Client: The target is a DUF721 domain-containing protein from Candidatus Curtissbacteria, possibly just one domain of it: MFTRIGSILKTTPGGRRNSGSFLALQVRQAAKGILDKILNDYPEDFAKKVKVKTFKGGVLTVVAPQLMSAELHMRSSGLKKDINKVLGNKLVNGIRFKSS

The starting nanobody, numbered sequentially along its chain, is: QVQLQESGGGLVQAGGSLRLSCKASGILVSEQLTTWYRQAPGKERELVALIQRSGLPLTVDSVKGRFTISRDNVQNTVYLEMNNLKPEDTAVYYCNARRNRLGESYWGQGTQVTVSS

Here is the predicted structure of the unmutated complex.
């Protein structure tokens, strides 16, 4: 089940600065769901090492084994598009991949 | 009945080359994630190369530029071409096949590669 970010922002009580941490969590969960499709093409012992670390300033940071670097880099545009589609808003502006 | 059979191992001098084969029956290699692992005595099994269902080959850094994984869909066989072999490459090499990350997994019995200096 997907949660639209726009709906979360509209219904967040109080309007506190903590709405940024809800956003980051929702973005990271959507990213994990999209990445799982790629992870199907890797052995589990590698797939388990992929972590969605942070979302800050429109940039999503993902840690993955070096073996996966080339594929993830090539797919970064498509991943960004798919994540934003799940979120219902253009929230992810970039993805940074770090080797584990 | 699914079977994977590795072949092509043996004794080779350092700097030499070998080509390992993983012949499949009961499944089509074109439909599998196929992975070569190796295990040296007293060490944990480690992945060395994989080829995705799409045909995308990947190798780990320790063998990059020396090992090449490839697939022949007509012969239903996956190969590991190993060049510039080092004593550190000495191990039993296994192939593994599965349709995806969570699919049923099949293993061959392994082929010994021994690299002498």
């Amino acid at each position: 089940m997907f949660t639209r970010i726009g709906s979360i922002l509209k219904t967040t009580p109080g309007g506190r600065r903590n709405s940024g941490s809800f956003l980051a969590l929702q973005v990271r969960q959507a990213a994990k769901g999209i990445l799982d499709k790629i992870l199907n093409d890797y052995p589990e012992d590698f797939a388990k090492k992929v972590k969605v670390k942070t979302f800050k300033g429109g940039v999503l940071t993902v840690v993955a084994p070096q073996l996966m670097s080339a594929e993830l880099h090539m797919r970064s545009s498509g991943l960004k598009k798919d994540i934003n589609k799940v979120l219902g808003n253009k929230l992810v502006n970039g993805i940074r991949f770090k080797s584990s | 009945q699914v079977q994977l059979q590795e072949s092509g191992g043996g004794l080779v001098q350092a700097g030499g080359s070998l080509r390992l084969s993983c012949k499949a029956s009961g499944i089509l290699v074109s439909e599998q994630l196929t992975t070569w692992y190796r295990q040296a005595p007293g060490k944990e099994r480690e992945l060395v190369a994989l080829i995705q269902r799409s045909g995308l080959p990947l190798t780990v850094d320790s063998v990059k530029g020396r090992f090449t994984i490839s697939r022949d869909n007509v012969q239903n066989t996956v190969y590991l071409e190993m060049n510039n072999l080092k004593p550190e490459d000495t191990a039993v090499y296994y192939c593994n096949a599965r349709r995806n990350r969570l699919g049923e997994s099949y293993w061959g019995q392994g082929t010994q590669v021994t690299v002498s200096s």

Consultant: Every structure and every effect on binding here is computed, a judgment from how a structure prediction model rates the interface, with nothing measured.

Client: What does R98Q do in the binder's CDR3?

Consultant: R98 has no stable contact with the target. The variant ranks higher and becomes the working design. Q98 only grazes the target's P43, while the binder's N100 now rests against target N40. Removing a long, charged side chain may let CDR3 settle better, so the benefit could be indirect.

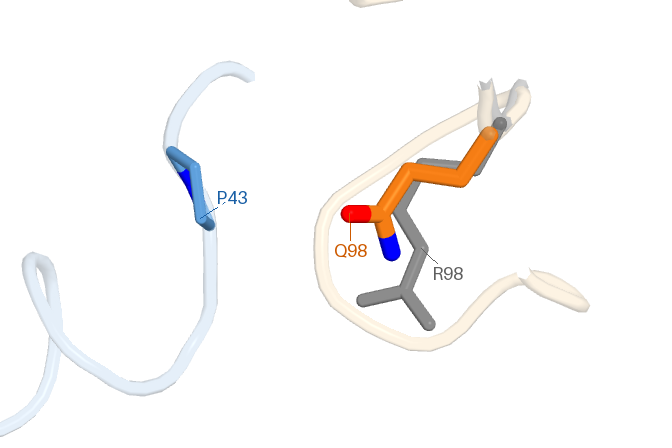
R98Q beside target P43, with the old side chain in gray, the new one in orange and target residues in blue. The close-ups each come from a single predicted structure, whose polar contacts are dashed; some don't hold up in repeat predictions, and the text doesn't count them.

Client: How about L58M in CDR2?

Consultant: L58 lies against the target's Y42 and L67, a hydrophobic patch. The mutation is predicted to be harmless, with no real gain, so leucine stays. Methionine reaches the same residues, as is reasonable for a flexible, nonpolar side chain of similar size.

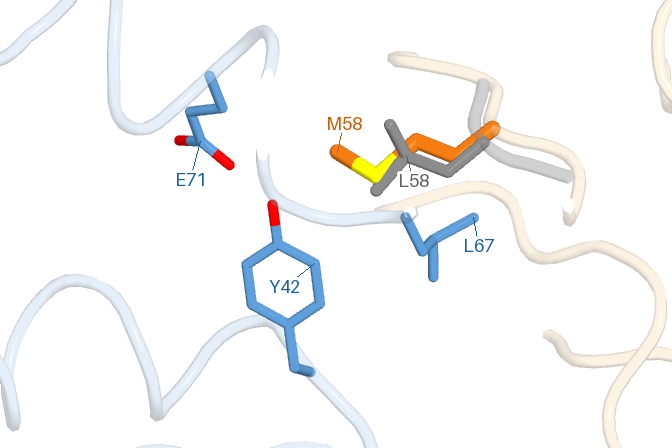
L58M with target Y42, L67 and E71.

Client: What happens with N100L in CDR3?

Consultant: N100 sits against the target's N40. This variant ranks lower and is set aside. Leucine makes no lasting contact, the binder's R101 loses its backbone hydrogen bond to N40, and the binder's L33 comes away from target D41. The small, polar asparagine may help hold the loop in a shape that serves neighboring contacts.

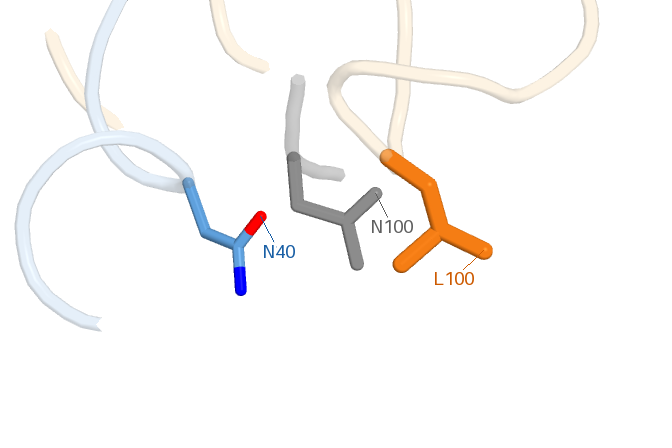
N100L with target N40.

Client: And N100I?

Consultant: It replaces the same asparagine next to target N40, and is predicted to be very harmful. The binder cannot be placed reliably, so there are no new contacts to read. Both hydrophobic replacements fare worse than asparagine, and isoleucine's branch close to the backbone may constrain the loop further. N100 stays.

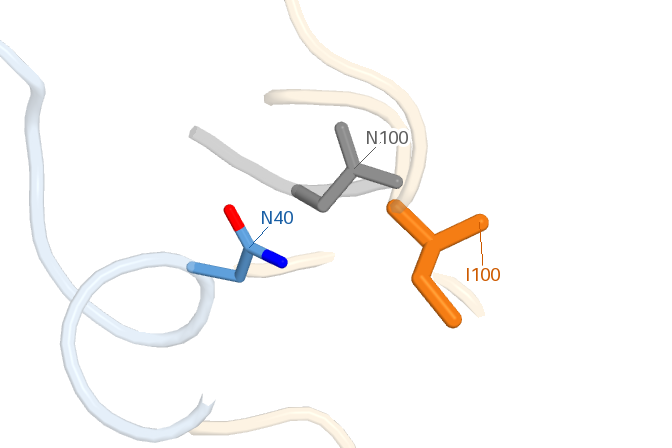
N100I with target N40.

Client: What about L33G in CDR1?

Consultant: L33 covers the target's D41, Y42 and P43, where a helix gives way to a short loop. With glycine the design ranks lower, so leucine is kept. G33 holds on to none of those residues. The binder's Q52 also stops pressing against D41, and its R53 loses the salt bridge to D41. Leucine's bulk probably both fills this spot and steadies the polar contacts nearby.

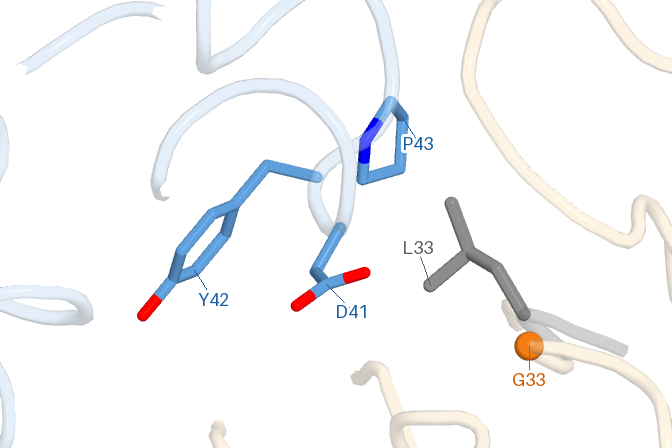
L33G with target D41, Y42 and P43.

Client: How does L50F in CDR2 fare?

Consultant: L50 touches the target's Y42 and P43. The ranking is essentially unchanged, and the mutation is not adopted. Phenylalanine keeps those contacts and extends to target F46 and L67, while the binder's R101 gains a hydrogen bond to the backbone of target L39. However, binder L58 leaves Y42, and R101 no longer lies snugly against target E44. The gains and losses seem to cancel.

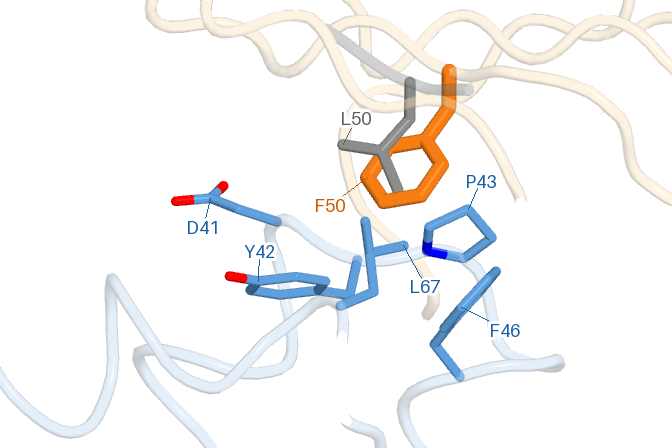
L50F with target D41, Y42, P43, F46 and L67.

Client: What is the call on L56G, also in CDR2?

Consultant: L56 leans on the target's E71. Removing its side chain is predicted to be harmful, and leucine remains. Glycine loses that contact, and a new hydrogen bond between the binder's framework D61 and target Q66 does not make up the difference. Glutamate has a nonpolar stem that leucine can cover; glycine offers no such cover and may also loosen the loop.

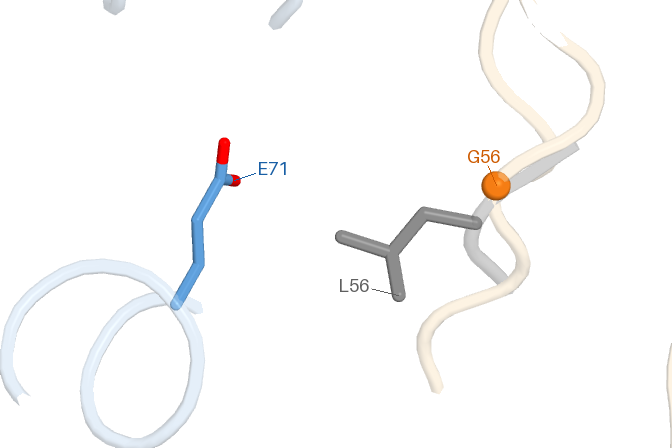
L56G with target E71.

Client: What if we take L58F?

Consultant: This is the leucine against target Y42 and L67 again. The variant ranks far lower and is dropped. No trustworthy arrangement of the complex emerges. Since methionine is tolerated here, the likely problem is fitting a broad, rigid ring into the space.

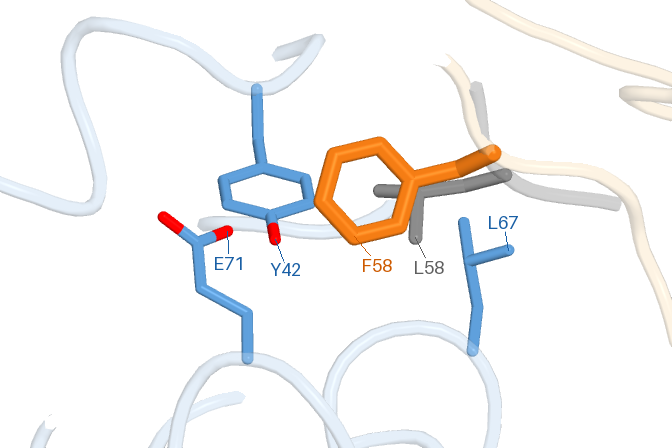
L58F with target Y42, L67 and E71.

Client: What does R101S do in CDR3?

Consultant: R101 forms salt bridges with the target's D36 and E44, lies along L39, N40, E44 and A47, and shares a backbone-to-backbone hydrogen bond with N40. Serine is predicted to be very harmful, so arginine stays. The binder's position becomes uncertain. Serine could in principle keep the backbone bond, but it has neither the reach nor the positive charge for this acidic surface.

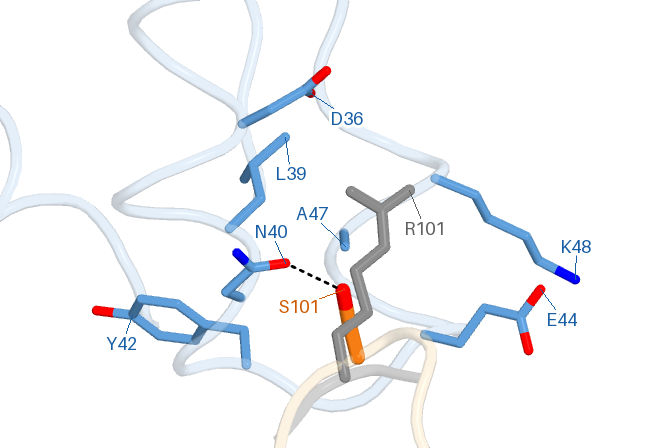
R101S with target D36, L39, N40, Y42, E44, A47 and K48.

Client: And its neighbor, with L102K?

Consultant: The binder's L102 only brushes target E44. The mutation comes out neutral and is not carried forward. Lysine finds no stable partner, even with that glutamate nearby. A positive charge apparently adds little unless it is positioned to pair up.

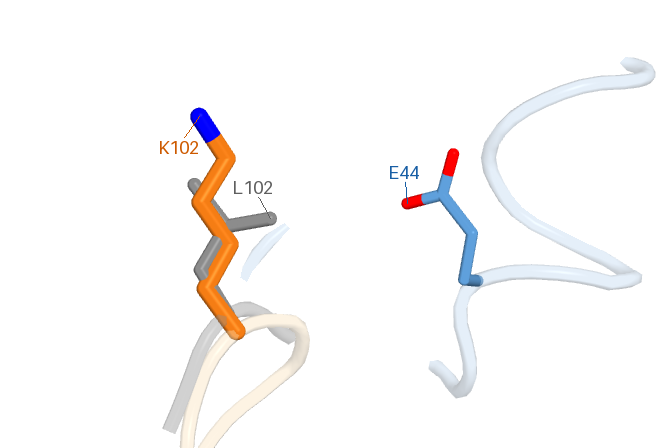
L102K with target E44.

Client: How about Q52E in CDR2?

Consultant: Q52 rests against the target's D41 and donates hydrogen bonds to D41's backbone and to E71. The variant ranks far lower, and glutamine is retained. The prediction gives no dependable binding geometry. Glutamate has almost the same shape, but it lacks the amide's hydrogen bond donor and would put a negative charge between acidic residues, which probably explains the drop.

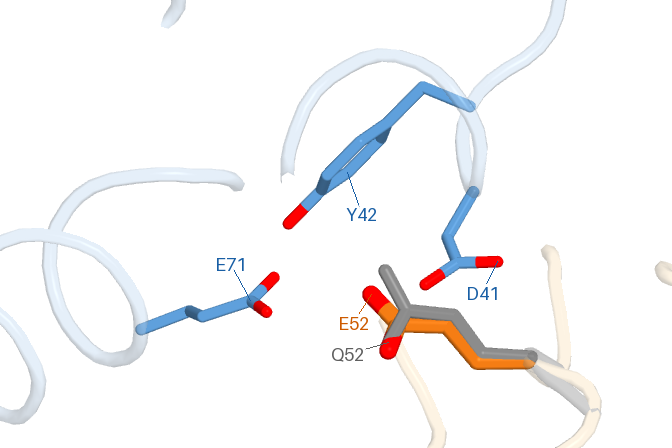
Q52E, with the variant laid onto the earlier design's pose, beside target D41, Y42 and E71.

Client: What happens with L58Y?

Consultant: Tyrosine replaces the leucine that meets target Y42 and L67. It is predicted to be very harmful and is discarded. As with phenylalanine, the binder has no convincing placement. Adding a hydroxyl rescues nothing, which supports the idea that the ring is too bulky.

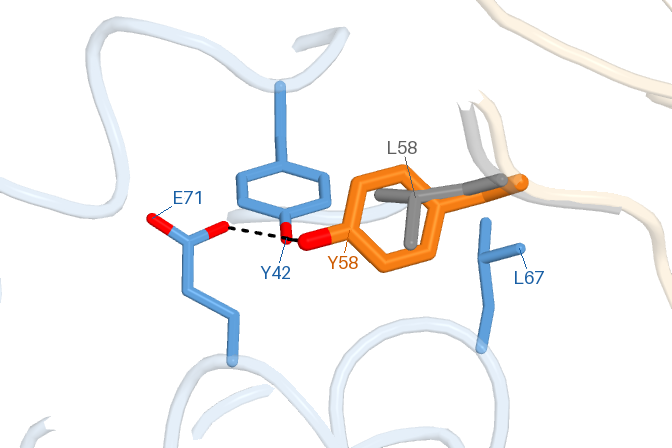
L58Y with target Y42, L67 and E71.

Client: And Q52F?

Consultant: This removes the glutamine that bonds to target E71 and the backbone of D41. The design ranks far lower, so Q52 stays. There is no reliable complex to inspect. Phenylalanine is uncharged, so repulsion cannot be the only way to fail here; it cannot make the hydrogen bonds and may crowd the site too.

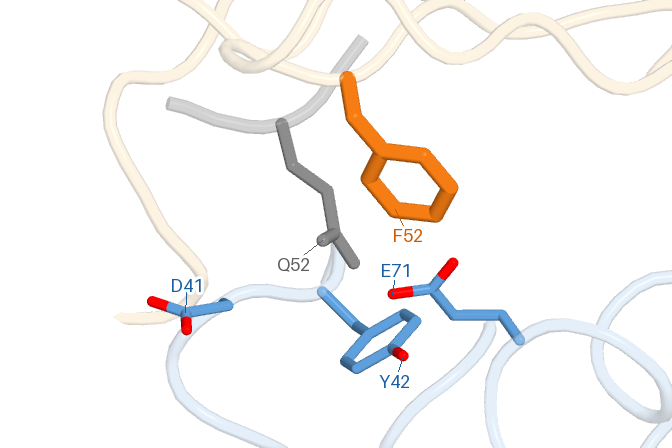
Q52F with target D41, Y42 and E71.

Client: What about Q52V?

Consultant: The same glutamine contacts with target D41 and E71 are at stake. Valine is also predicted to be very harmful and is left out, with the docking again unresolved. Acidic, aromatic and small aliphatic replacements all fall far behind. None has a side chain that readily donates hydrogen bonds, so that is the likeliest common cause.

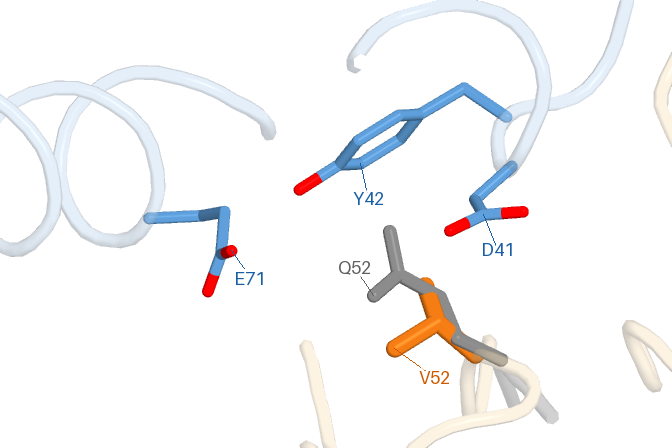
Q52V with target D41, Y42 and E71.

Client: How does R101L fare?

Consultant: It replaces the arginine that runs along target L39, N40, E44 and A47 and pairs with D36 and E44. The variant ranks far lower and is not kept. No credible binding mode is found. Leucine offers more nonpolar surface than serine, yet that is not enough, suggesting that arginine's length and charged tip matter.

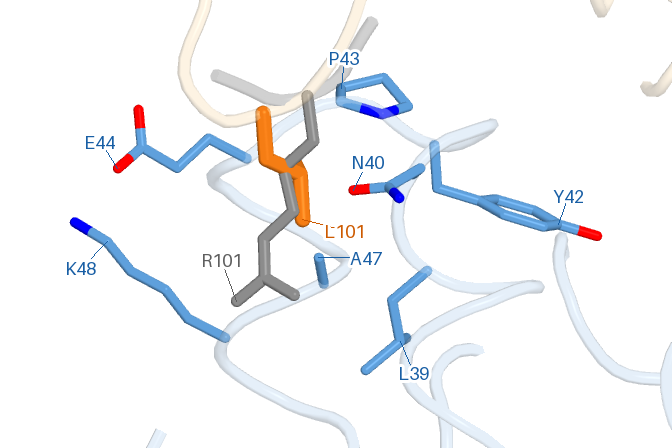
R101L with target L39, N40, Y42, P43, E44, A47 and K48.

Client: What does L102F do?

Consultant: L102, in CDR3, has just a glancing contact with target E44. Phenylalanine is predicted to be helpful and joins Q98 in the working design. It lightly touches target N40 as well as E44. The ring may cover the edge of the interface better than leucine or lysine, but such faint contacts do not fully explain the gain.

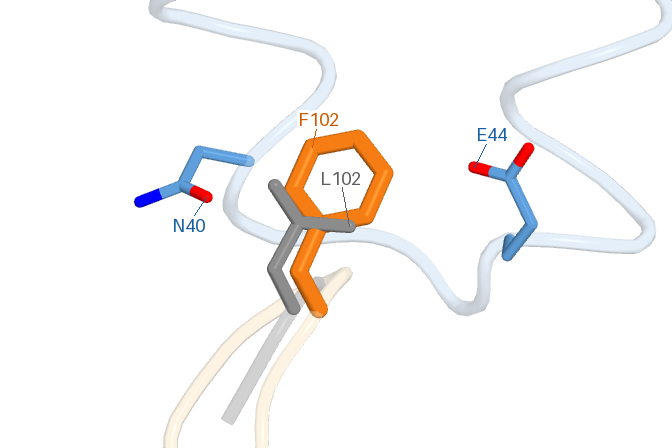
L102F with target N40 and E44.

Client: What about R101S now that F102 is beside it?

Consultant: R101 still has its salt bridges to target D36 and E44, its backbone bond to N40 and its contacts along that surface. Serine again ranks far lower, and arginine stays. The complex is once more too uncertain to interpret. The neighboring ring evidently cannot stand in for the arginine.

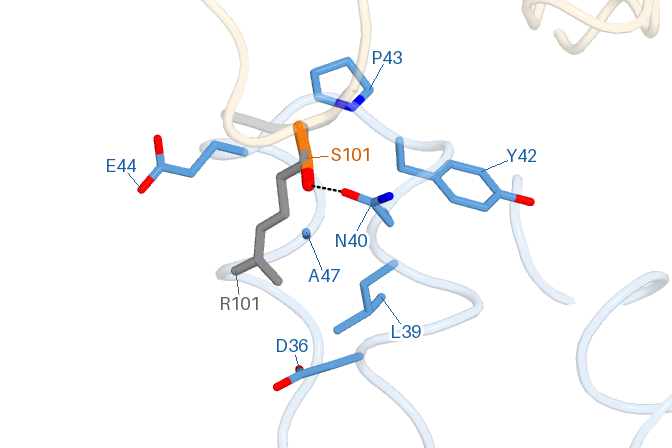
R101S with target D36, L39, N40, Y42, P43, E44 and A47.

Client: What is the effect of E31R in CDR1?

Consultant: E31 has no persistent contact with the target. Reversing its charge is predicted to be harmless but no improvement, so glutamate stays. Arginine does not engage the target either. This position is probably too far from the acidic residues for its charge to matter much.

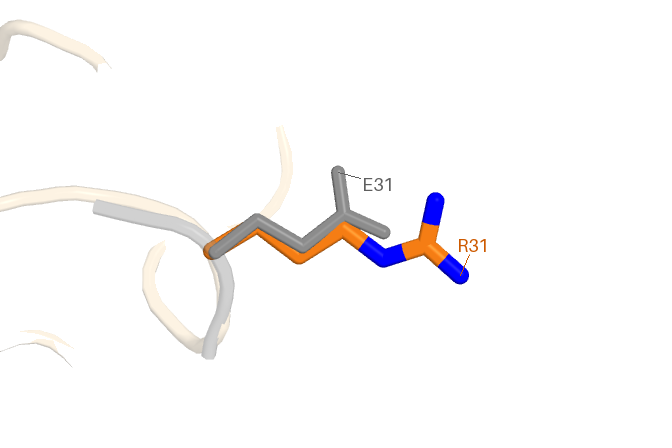
E31R, with no target residue close enough to be drawn.

Client: And L58A?

Consultant: L58 still lies against target Y42 and L67. The variant ranks higher, and alanine enters the working design. A58 keeps the L67 contact but gives up Y42. Meanwhile the binder's Q52 trades its hydrogen bond to the backbone of target D41 for one to Y42. A smaller side chain may leave room for the tyrosine to meet Q52. That would fit the whole series, in which methionine is level with leucine and both rings fall far below it.

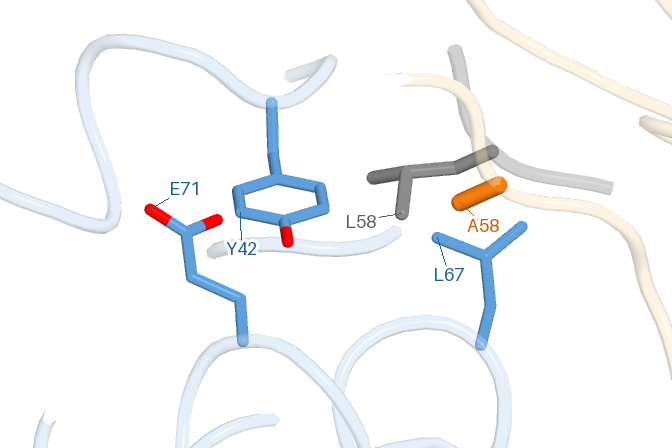
L58A with target Y42, L67 and E71.

Client: Which design is best overall?

Consultant: The one carrying R98Q, L102F and L58A. It ranks far higher than the start, although its predicted interface is only moderately confident and real binding is unknown. Its sequence is: QVQLQESGGGLVQAGGSLRLSCKASGILVSEQLTTWYRQAPGKERELVALIQRSGLPATVDSVKGRFTISRDNVQNTVYLEMNNLKPEDTAVYYCNAQRNRFGESYWGQGTQVTVSS

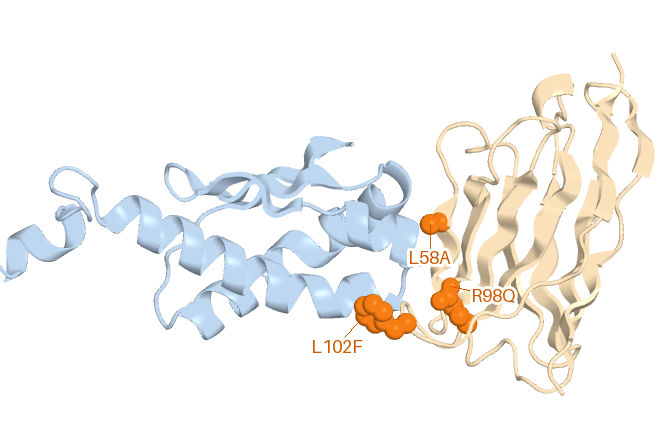
The whole final complex, with the target in pale blue, the binder in pale orange and the side chains that differ from the start as orange spheres.

Client: So what does this target want from a binder?

Consultant: The predictions favor precisely placed polar groups around a hydrophobic center. On the binder, R101 supplies a long, positive side chain that lies along the target surface from L39 to A47 and pairs with E44; its bridge to D36 is absent from the final model. Q52 supplies a neutral amide that hydrogen bonds to target E71 and Y42. Every replacement tried at either position is predicted to be very harmful. The small, polar N100 is preferred beside target N40.

For nonpolar contact, the predictions favor leucine at binder position 33, over target D41, Y42 and P43, and at 56, against E71. Position 50 accepts leucine or phenylalanine, while 58 does best with a small alanine next to target L67. At the margins, glutamine at 98 and phenylalanine at 102 are favored, for less clear reasons. The binder's R53 pairs with target D41, its framework L47 meets P43 and F46, and its D61 meets Q66, but no variant tests those positions.

The predictions argue against aromatic rings at binder position 58, glycine at 33 or 56, leucine or isoleucine at 100, acidic or nonpolar side chains at 52, and short, uncharged ones at 101. Extra positive charge at 31 or 102, where it finds no partner, brings no predicted benefit.